Ranking nanobody variants against a RelE/ParE family toxin

The target is a type II toxin-antitoxin system RelE/ParE family toxin from Rickettsiales, with the sequence: MTLILSKSSQKFIEKLDTKQARQIAIKIKELCELINHPNDSKLLKGLTEQYYRVDVGEFRIIYQKDKIKTYIFLITSILD

The starting binder is a nanobody (VHH) of 123 residues: ELQLVESGGGLVQAGGSLTVSCAASGFTVSNNLMGWSRQAPGKERELVAMIFKRGVTIYADTVEGRFTISRDNAKNTLYLQMNSLKPEDTAMYYCVAFIPRPPSPSDLNDPYWGQGTQVTVSG

Predicted starting complex, target first:
């Protein structure tokens, strides 16, 4: 599975501390190794294209997959 | 101007070790998300290892415990140390770099790939 990152996702990753980077790295690995979507992912409704959401700790990842690529569009903090 | 040049591939016996290298130019290896992917004949490319700017590493389940990704800032070079090699590790190994490209019609950037170096494990 080939990983494709948006520019904003690359910039977000660059700002992470070591603990945060490890959380994100583990989830990215999971997304790249699965053929299908992980059980904790959700399809985002109300959009013209099919985007999926998965949460990891305090972060949310917006992504798409096809048979050969995983596209990370956005990584953001979940504000509570 | 950006270049990734892999080297160090070859033929090795099962159970042996090999280190492949990726010399980078036009950017700094330690400032970017870097990785190794591999492609066996008739199979899709698969992610083998990644190293984040802060030094966090991840590995595919099939290589964890046997492979180590590392970098040398002085040489601007990425490494993959492969131990306990198996015939199923036979593949073309590609260096991959995630570097933003200014002329993108979307926010997505394809990563930069090297030409690859062949690793063949026999026995």
């Amino acid at each position: 599975m080939t990983l494709i990152l948006s520019k904003s996702s690359q910039k977000f990753i660059e700002k992470l501390d070591t603990k945060q980077a490890r959380q994100i790295a583990i989830k990215i690995k999971e997304l790249c190794e699965l053929i299908n979507h992980p059980n904790d992912s959700k399809l985002l409704k109300g959009l013209t294209e099919q985007y999926y959401r998965v949460d990891v700790g305090e972060f949310r990842i917006i992504y798409q997959k096809d048979k050969i690529k995983t596209y990370i569009f956005l990584i953001t903090s979940i504000l509570d | 101007e950006l270049q990734l040049v892999e080297s160090g591939g070859g033929l090795v016996q099962a159970g042996g070790s090999l280190t492949v290298s990726c010399a980078a130019s036009g950017f700094t290896v330690s400032n970017n998300l870097m990785g190794w992917s591999r492609q066996a004949p008739g199979k899709e490319r698969e992610l083998v290892a990644m190293i984040f700017k802060r030094g966090v590493t991840i590995y595919a389940d099939t290589v964890e415990g046997r492979f180590t990704i590392s970098r040398d800032n002085a040489k601007n070079t990425l490494y993959l140390q492969m131990n306990s090699l198996k015939p199923e590790d036979t593949a073309m190994y590609y260096c991959v770099a995630f570097i933003p490209r200014p002329p993108s019609p979307s926010d997505l950037n394809d990563p930069y790939w090297g030409q690859g170096t062949q690793v063949t494990v026999s026995g």

The site has two parts. The target's N-terminal strand, Met1 to Leu5, and nearby residues such as Phe73 meet mainly the binder's CDR3 and framework. A largely helical surface, from target Lys7 to Glu33, meets CDR3 at its beginning and CDR2 and the framework further along. Numbering runs sequentially along each chain and follows no antibody scheme. All structures and binding outcomes here come from computation, and none has been measured.

Each candidate carries mutations in the binder and is compared with the template, the best design so far. The starting nanobody is the first template.

Leu33Phe probably leaves the binder holding the target less tightly, according to the prediction. Leu33, in CDR1, only grazes target Leu5. The candidate has no reliable modelled pose, so its contacts cannot explain the loss, although a rigid ring may fit this spot less easily than leucine.

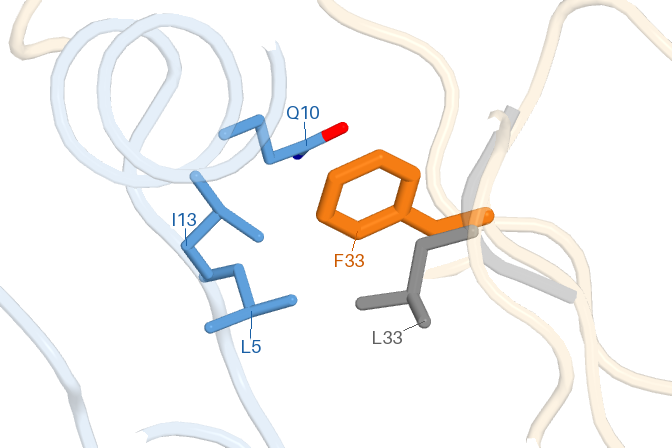
Leu33Phe is shown near target Leu5, Gln10 and Ile13, with the old side chain in gray, the new one in orange and target residues in blue. Dashes in these pictures mark polar contacts in a single prediction; the description keeps to bonds found in a majority of the models.

It would seem that Ile99Gly and Asn109Ser, both in CDR3, together leave predicted affinity lower. In the template, Ile99 brushes target Gln10, and Asn109 shares a backbone hydrogen bond with target Leu5. The candidate cannot be placed with confidence. Glycine may make the loop too flexible, but this pair does not separate the two effects.

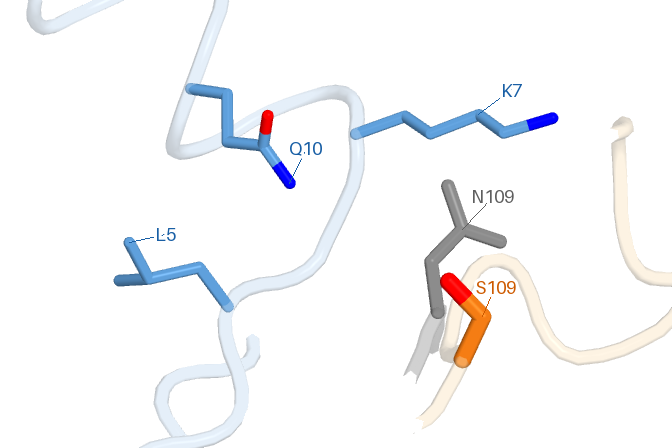
Asn109Ser is shown with target Leu5, Lys7 and Gln10.

If Arg54Tyr and Asn109Val are made, the binder is predicted to bind worse. Arg54, in CDR2, donates a hydrogen bond to the backbone of target Leu16, which tyrosine may be unable to reproduce. Valine branches close to the main chain and might disturb the backbone bond to target Leu5. Without a trustworthy pose, both ideas remain conjecture.

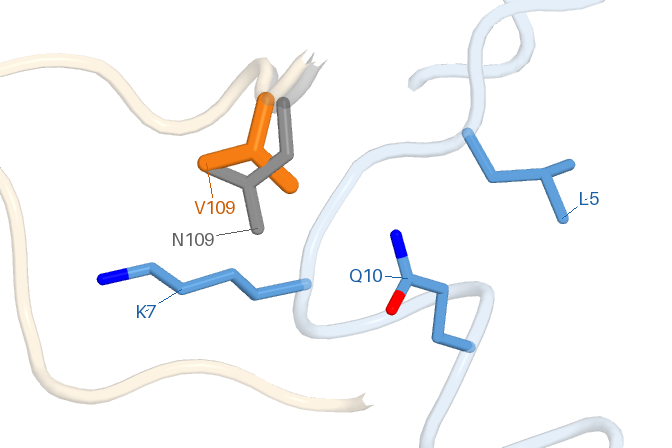
Asn109Val appears beside target Leu5, Lys7 and Gln10.

The binder is next altered by Ile58Val, and its predicted grip loosens. Ile58, in CDR2, rests against Ala25 and Lys29 on a target helix. Valine keeps the branched shape but is one carbon smaller. The new arrangement is uncertain, though the result suggests that isoleucine's full reach is useful here.

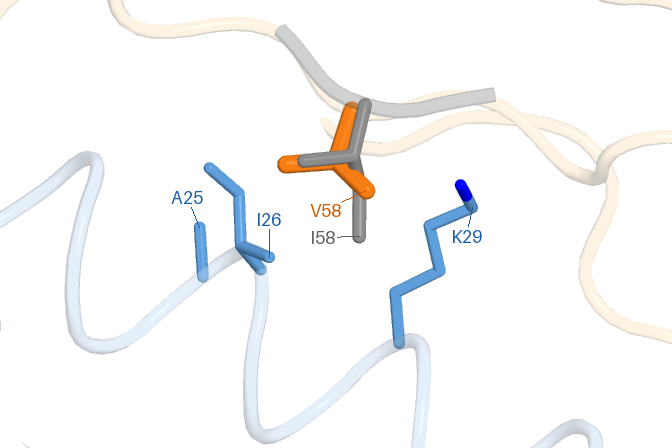
Ile58Val is shown with target Ala25, Ile26 and Lys29.

For the Phe52Val candidate, computed affinity declines sharply. The ring of Phe52, in CDR2, lies against target Ile13 and Ala25, covering a nonpolar patch between helical segments. No dependable pose emerges with valine, which is probably too small to span that patch.

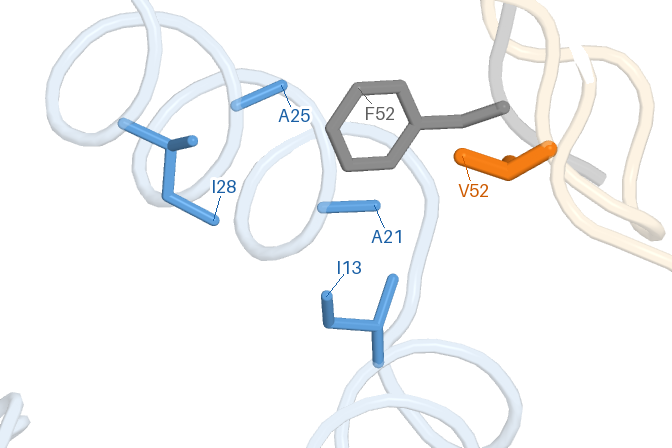
Phe52Val is shown among target Ile13, Ala21, Ala25 and Ile28.

Given Arg54Phe, the candidate is expected to fall short of the template in binding. Its placement is unresolved, but a phenyl ring has neither arginine's charge nor a donor for the backbone of target Leu16. Because this mutation comes alone, it ties a loss directly to position 54.

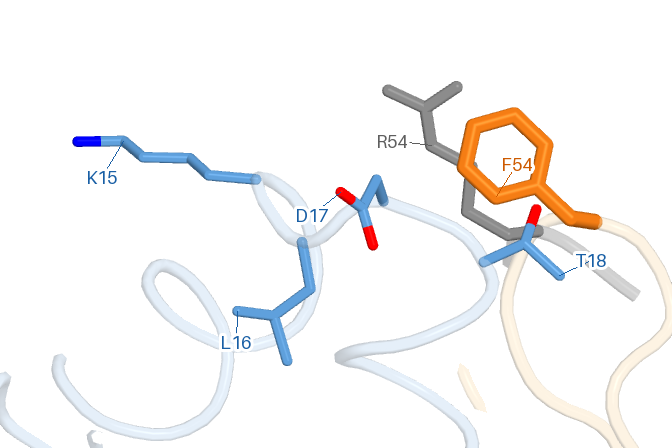
Arg54Phe appears beside target Lys15, Leu16, Asp17 and Thr18.

Met50Val with Arg101Leu probably leaves the binder attached far less tightly, as modelled. Met50, in CDR2, packs against target Leu3, while Arg101, in CDR3, only skims target Lys7. Shortening the methionine could leave a gap, and removing the arginine's charge could change the loop's behavior. With no reliable structure, neither mutation can be singled out.

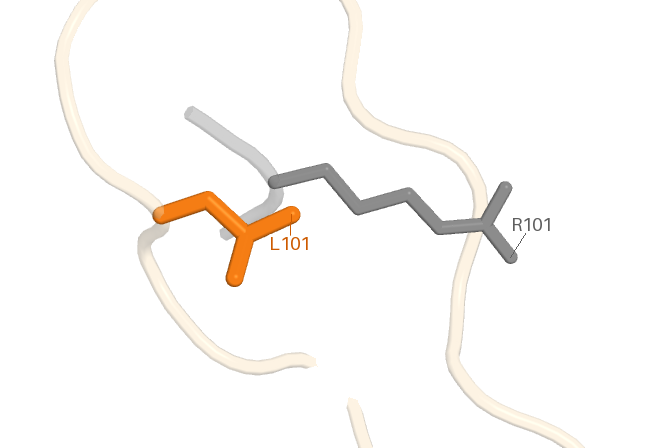
Arg101Leu is shown with no target residue close enough to draw.

It would seem that Leu33Trp leaves computed affinity lower. The light contact between leucine and target Leu5 gives way to a complex too uncertain to interpret. Both aromatic replacements at this position fare worse, which suggests that a sparse contact need not mean there is room for a larger side chain.

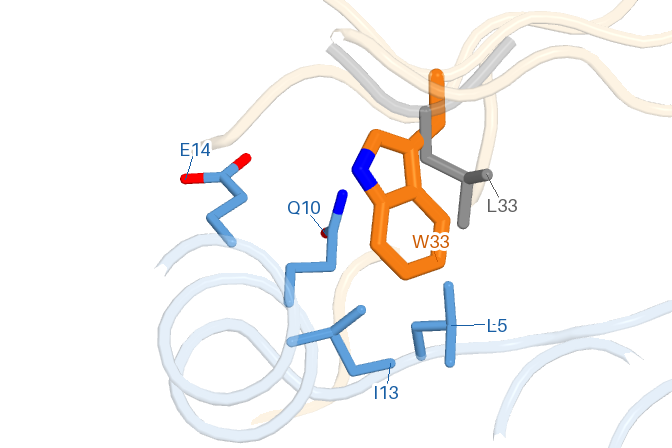
Leu33Trp is shown with target Leu5, Gln10, Ile13 and Glu14.

If Pro103Gly and Asp110Tyr are made in CDR3, the binder is predicted to bind better. Pro103 has no lasting target contact, whereas glycine just reaches target Lys7. Asp110 grazes target Ile4 and Lys69, whereas tyrosine packs against Ile4. Between them, binder Pro105 gains backbone hydrogen bonds to target Lys7 and Ser8. Glycine's freedom may let the loop settle onto the start of the helix, though either mutation could be responsible. Both are carried forward in the new template.

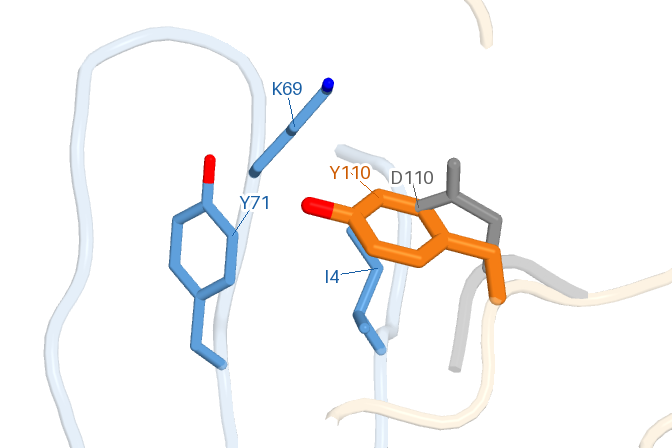
Asp110Tyr is shown with target Ile4, Lys69 and Tyr71.

The new template is altered by Phe98Tyr, and its predicted grip tightens greatly. This CDR3 ring still packs against target Leu3, and the added hydroxyl now bonds to that residue's backbone. Its own backbone bond to target Gln10 drops away. Other contacts shift both ways: binder Arg54 and Asp107 gain bonds to target Glu14 and Ser8 respectively, while binder Tyr59 and Glu64 release target Lys29, and binder Pro105 loses its bond to target Lys7. The likeliest source of the gain is the hydroxyl, which satisfies a polar group on the strand without giving up the ring's packing. This candidate becomes the template.

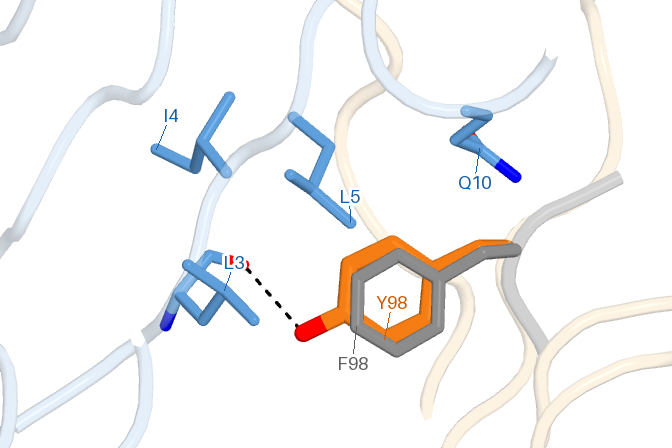
Phe98Tyr appears alongside target Leu3, Ile4, Leu5 and Gln10.

Given Asp107Gln and Tyr110Asp, the candidate is expected to surpass the template in binding. Gln107, in CDR3, keeps the backbone bond to target Lys7 but lacks aspartate's bond to target Ser8. Restoring Asp110 gives up the packing on target Ile4. Elsewhere, binder Tyr59 and Glu64 regain target Lys29, and binder Tyr98 adds contact with target Leu5, although bonds to target Glu14 and Gln10 are lost. The local changes do not explain the gain, which may reflect how the whole binder sits. The template now carries Tyr98, Gly103 and Gln107, with the original Asp110.

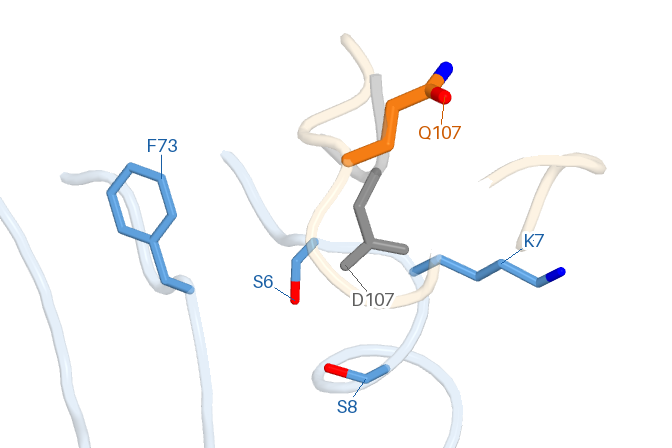
Asp107Gln is shown with target Ser6, Lys7, Ser8 and Phe73.

Arg54Tyr with Gly103Arg probably leaves the binder holding on much less tightly, by prediction. Tyr54 lies against target Asp17 and Thr18 but loses arginine's bond to the Leu16 backbone. Arg103 finds no stable partner, where glycine's backbone bonds to target Lys7. New contacts from binder Lys53 to target Glu14 and from binder Pro111 to target Ile4 apparently do not compensate. The template stays.

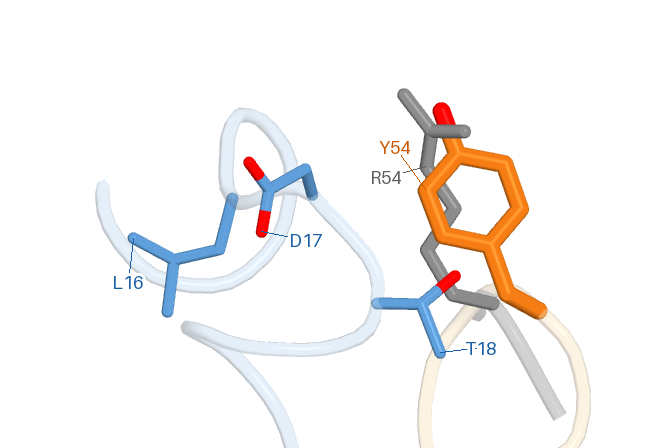
Arg54Tyr is shown with target Leu16, Asp17 and Thr18.

It would seem that Arg54Lys and Val56Leu, both in CDR2, leave modelled affinity lower. Lysine keeps the positive charge but bonds to the backbone of target Glu14 instead of Leu16, and no longer rests on target Asp17. Leucine keeps valine's contacts with target Ala21 and Arg22 but loses Thr18. Binder Tyr59 and Glu64 also let go of target Lys29. Charge alone may be insufficient at position 54, although the leucine could share the blame.

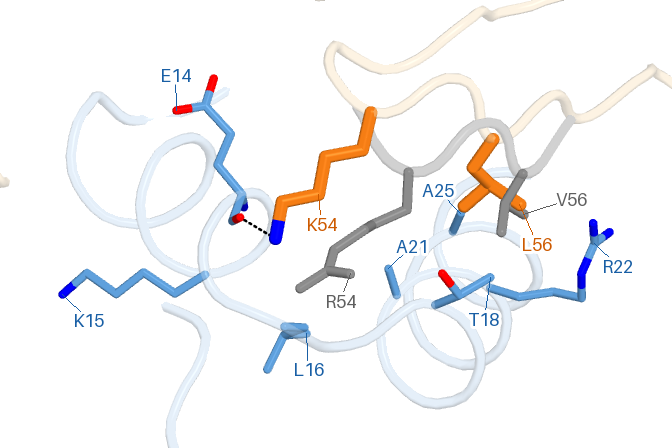
Val56Leu and Arg54Lys are shown with target residues including Glu14, Leu16, Thr18, Ala21 and Arg22.

If Tyr59Asp and Ser106Gln are made, the binder is predicted to bind about equally well. Position 59, in CDR2, bonds to target Lys29 through its backbone, which aspartate does too. Position 106, in CDR3, only brushes target Ser6 and Phe73 with either side chain. Binder Glu64 loses its salt bridge to target Lys29, while binder Asp61 gains contact with target Glu33. Neither replaced side chain seems to contribute much, and the template is retained.

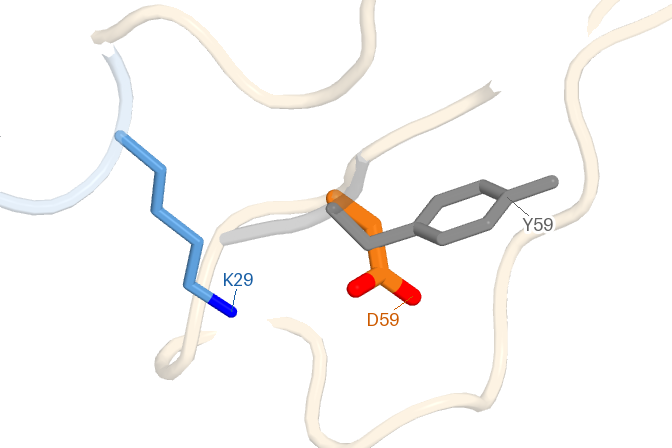
Tyr59Asp is shown next to target Lys29.

The binder is altered by Asn109Ser alone, and its predicted grip stays about as it was. The backbone bond to target Leu5 gives way to light contacts with target Ile4, Leu5 and Gln10, while binder Ile99 gains a backbone bond to Gln10 that may offset the loss. This hints that Ile99Gly is the costly half of the earlier pair, although the template has since changed. Serine is not carried forward.

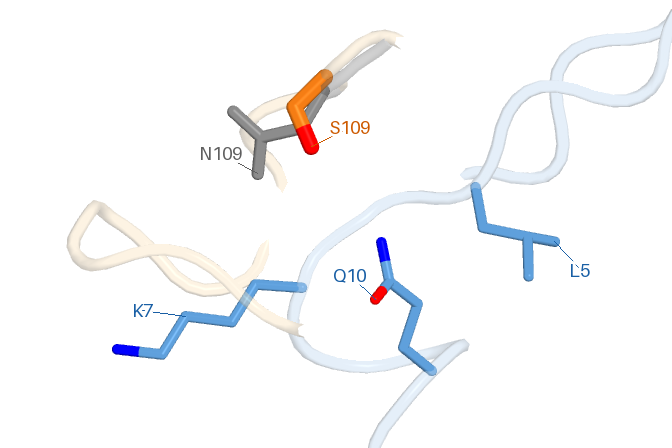
Asn109Ser appears near target Leu5, Lys7 and Gln10.

For the Pro111Val candidate, predicted affinity declines steeply. Pro111, near the end of CDR3, makes only glancing contact with target Leu3 and Ile4, and the candidate has no credible pose. Such slight contacts do not account for the loss. Proline restricts the backbone, so it may hold the neighboring residues in position along the target strand.

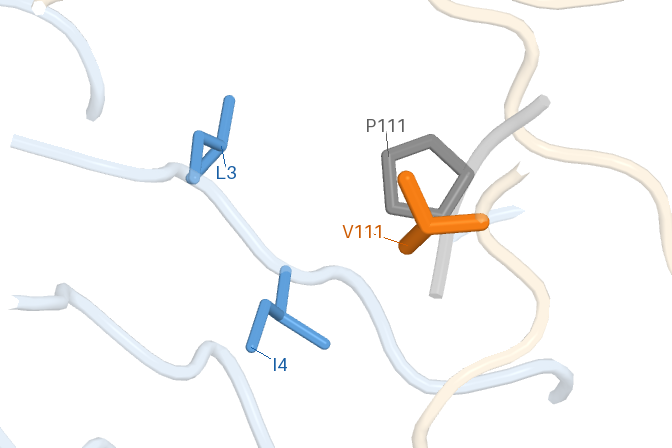
Pro111Val is shown with target Leu3 and Ile4.

Given Tyr98Phe, the candidate is expected to bind less well than the template. Phenylalanine preserves the packing against target Leu3 and Leu5, and the only contact lost is the hydrogen bond to the Leu3 backbone. This reversal isolates the hydroxyl and supports the inference that its bond is what favors tyrosine.

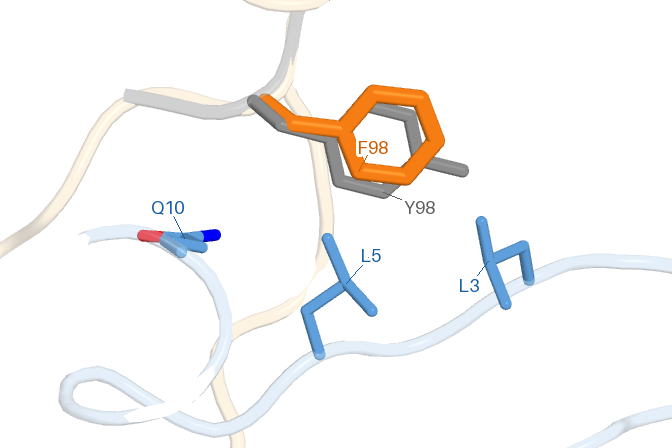
Tyr98Phe is shown with target Leu3, Leu5 and Gln10.

Ser106Pro with Asp110Leu probably leaves the binder bound far less tightly, as computed. Both positions trade faint contacts for closer ones: Pro106 makes a backbone bond to target Lys7, and Leu110 packs against target Ile4. Binder Asn109 gains contacts too. However, binder Arg54, Tyr59 and Tyr98 lose their hold on target Asp17, Lys29 and Leu5 respectively. A reshaped CDR3 may fit locally at the expense of the wider interface.

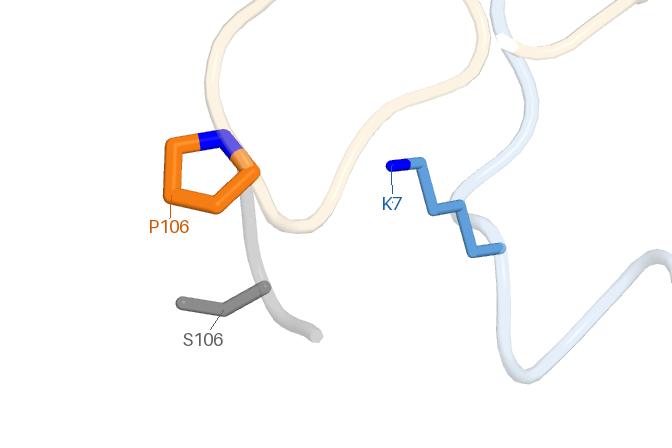
Ser106Pro is shown near target Lys7, with the old binder laid onto the new pose.

It would seem that Arg54Tyr and Ser106Asp leave predicted affinity lower. Tyrosine keeps contact with target Asp17 but again lacks the bond to the Leu16 backbone. Asp106, like serine, only skims target Ser6 and Phe73. Binder Asp110 gains a salt bridge to target Lys69, while binder Asn109 loses its backbone bond to target Leu5. The result fits every other replacement of Arg54, though Asp106 may contribute.

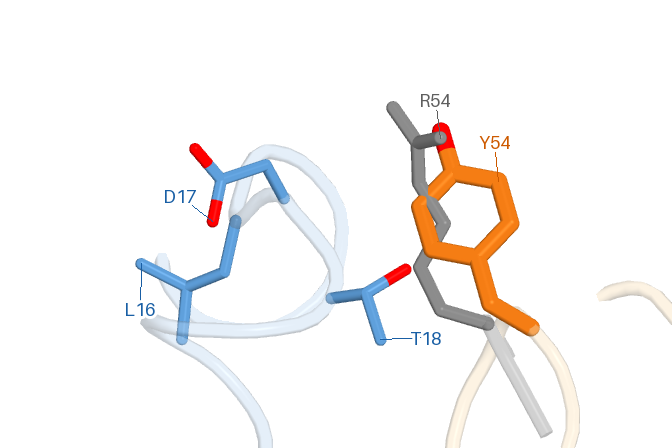
Arg54Tyr appears beside target Leu16, Asp17 and Thr18.

The best design overall carries Phe98Tyr, Pro103Gly and Asp107Gln. It has a confidently modelled interface and is predicted to bind far better than the starting nanobody. Its sequence is: ELQLVESGGGLVQAGGSLTVSCAASGFTVSNNLMGWSRQAPGKERELVAMIFKRGVTIYADTVEGRFTISRDNAKNTLYLQMNSLKPEDTAMYYCVAYIPRPGSPSQLNDPYWGQGTQVTVSG

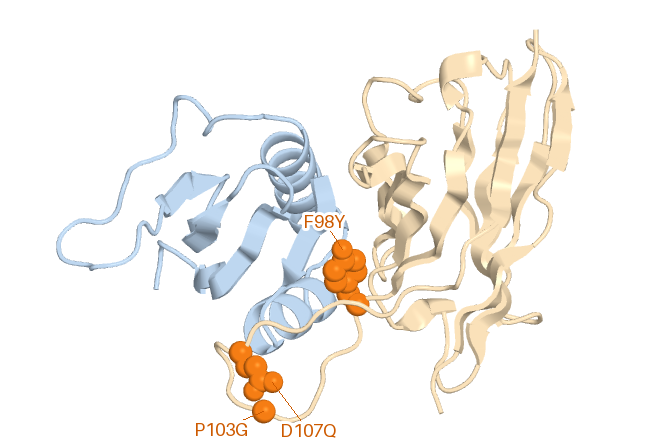
The whole final complex is shown with the target in pale blue, the binder in pale orange and the side chains that differ from the start as orange spheres.

The predictions favor a binder that combines nonpolar packing with hydrogen bonds to this target's backbone. The clearest case is binder Tyr98, whose ring covers target Leu3 and Leu5 while its hydroxyl bonds to the strand. In CDR2, they favor a large aromatic side chain at 52, isoleucine's reach at 58, and arginine at 54, the only residue tried there that is seen bonding to the backbone of target Leu16. Binder Met50 and Val56 also supply packing and seem worth keeping, although each is changed only in a pair.

In CDR3, the predictions favor a loop that lays its main chain against target Leu5, Lys7 and Ser8. That goes with proline at 111, and with glycine at 103 and glutamine at 107, whose separate contributions are unknown. Binder positions 59 and 109, which bond through their backbones, tolerate some change, as does the lightly engaged 106. The changes to avoid are aromatic bulk at 33, valine in place of the packing residues at 52 and 58, replacement of Arg54 or Pro111, and proline at 106 combined with leucine at 110, where closer local contacts come with a much poorer predicted fit overall.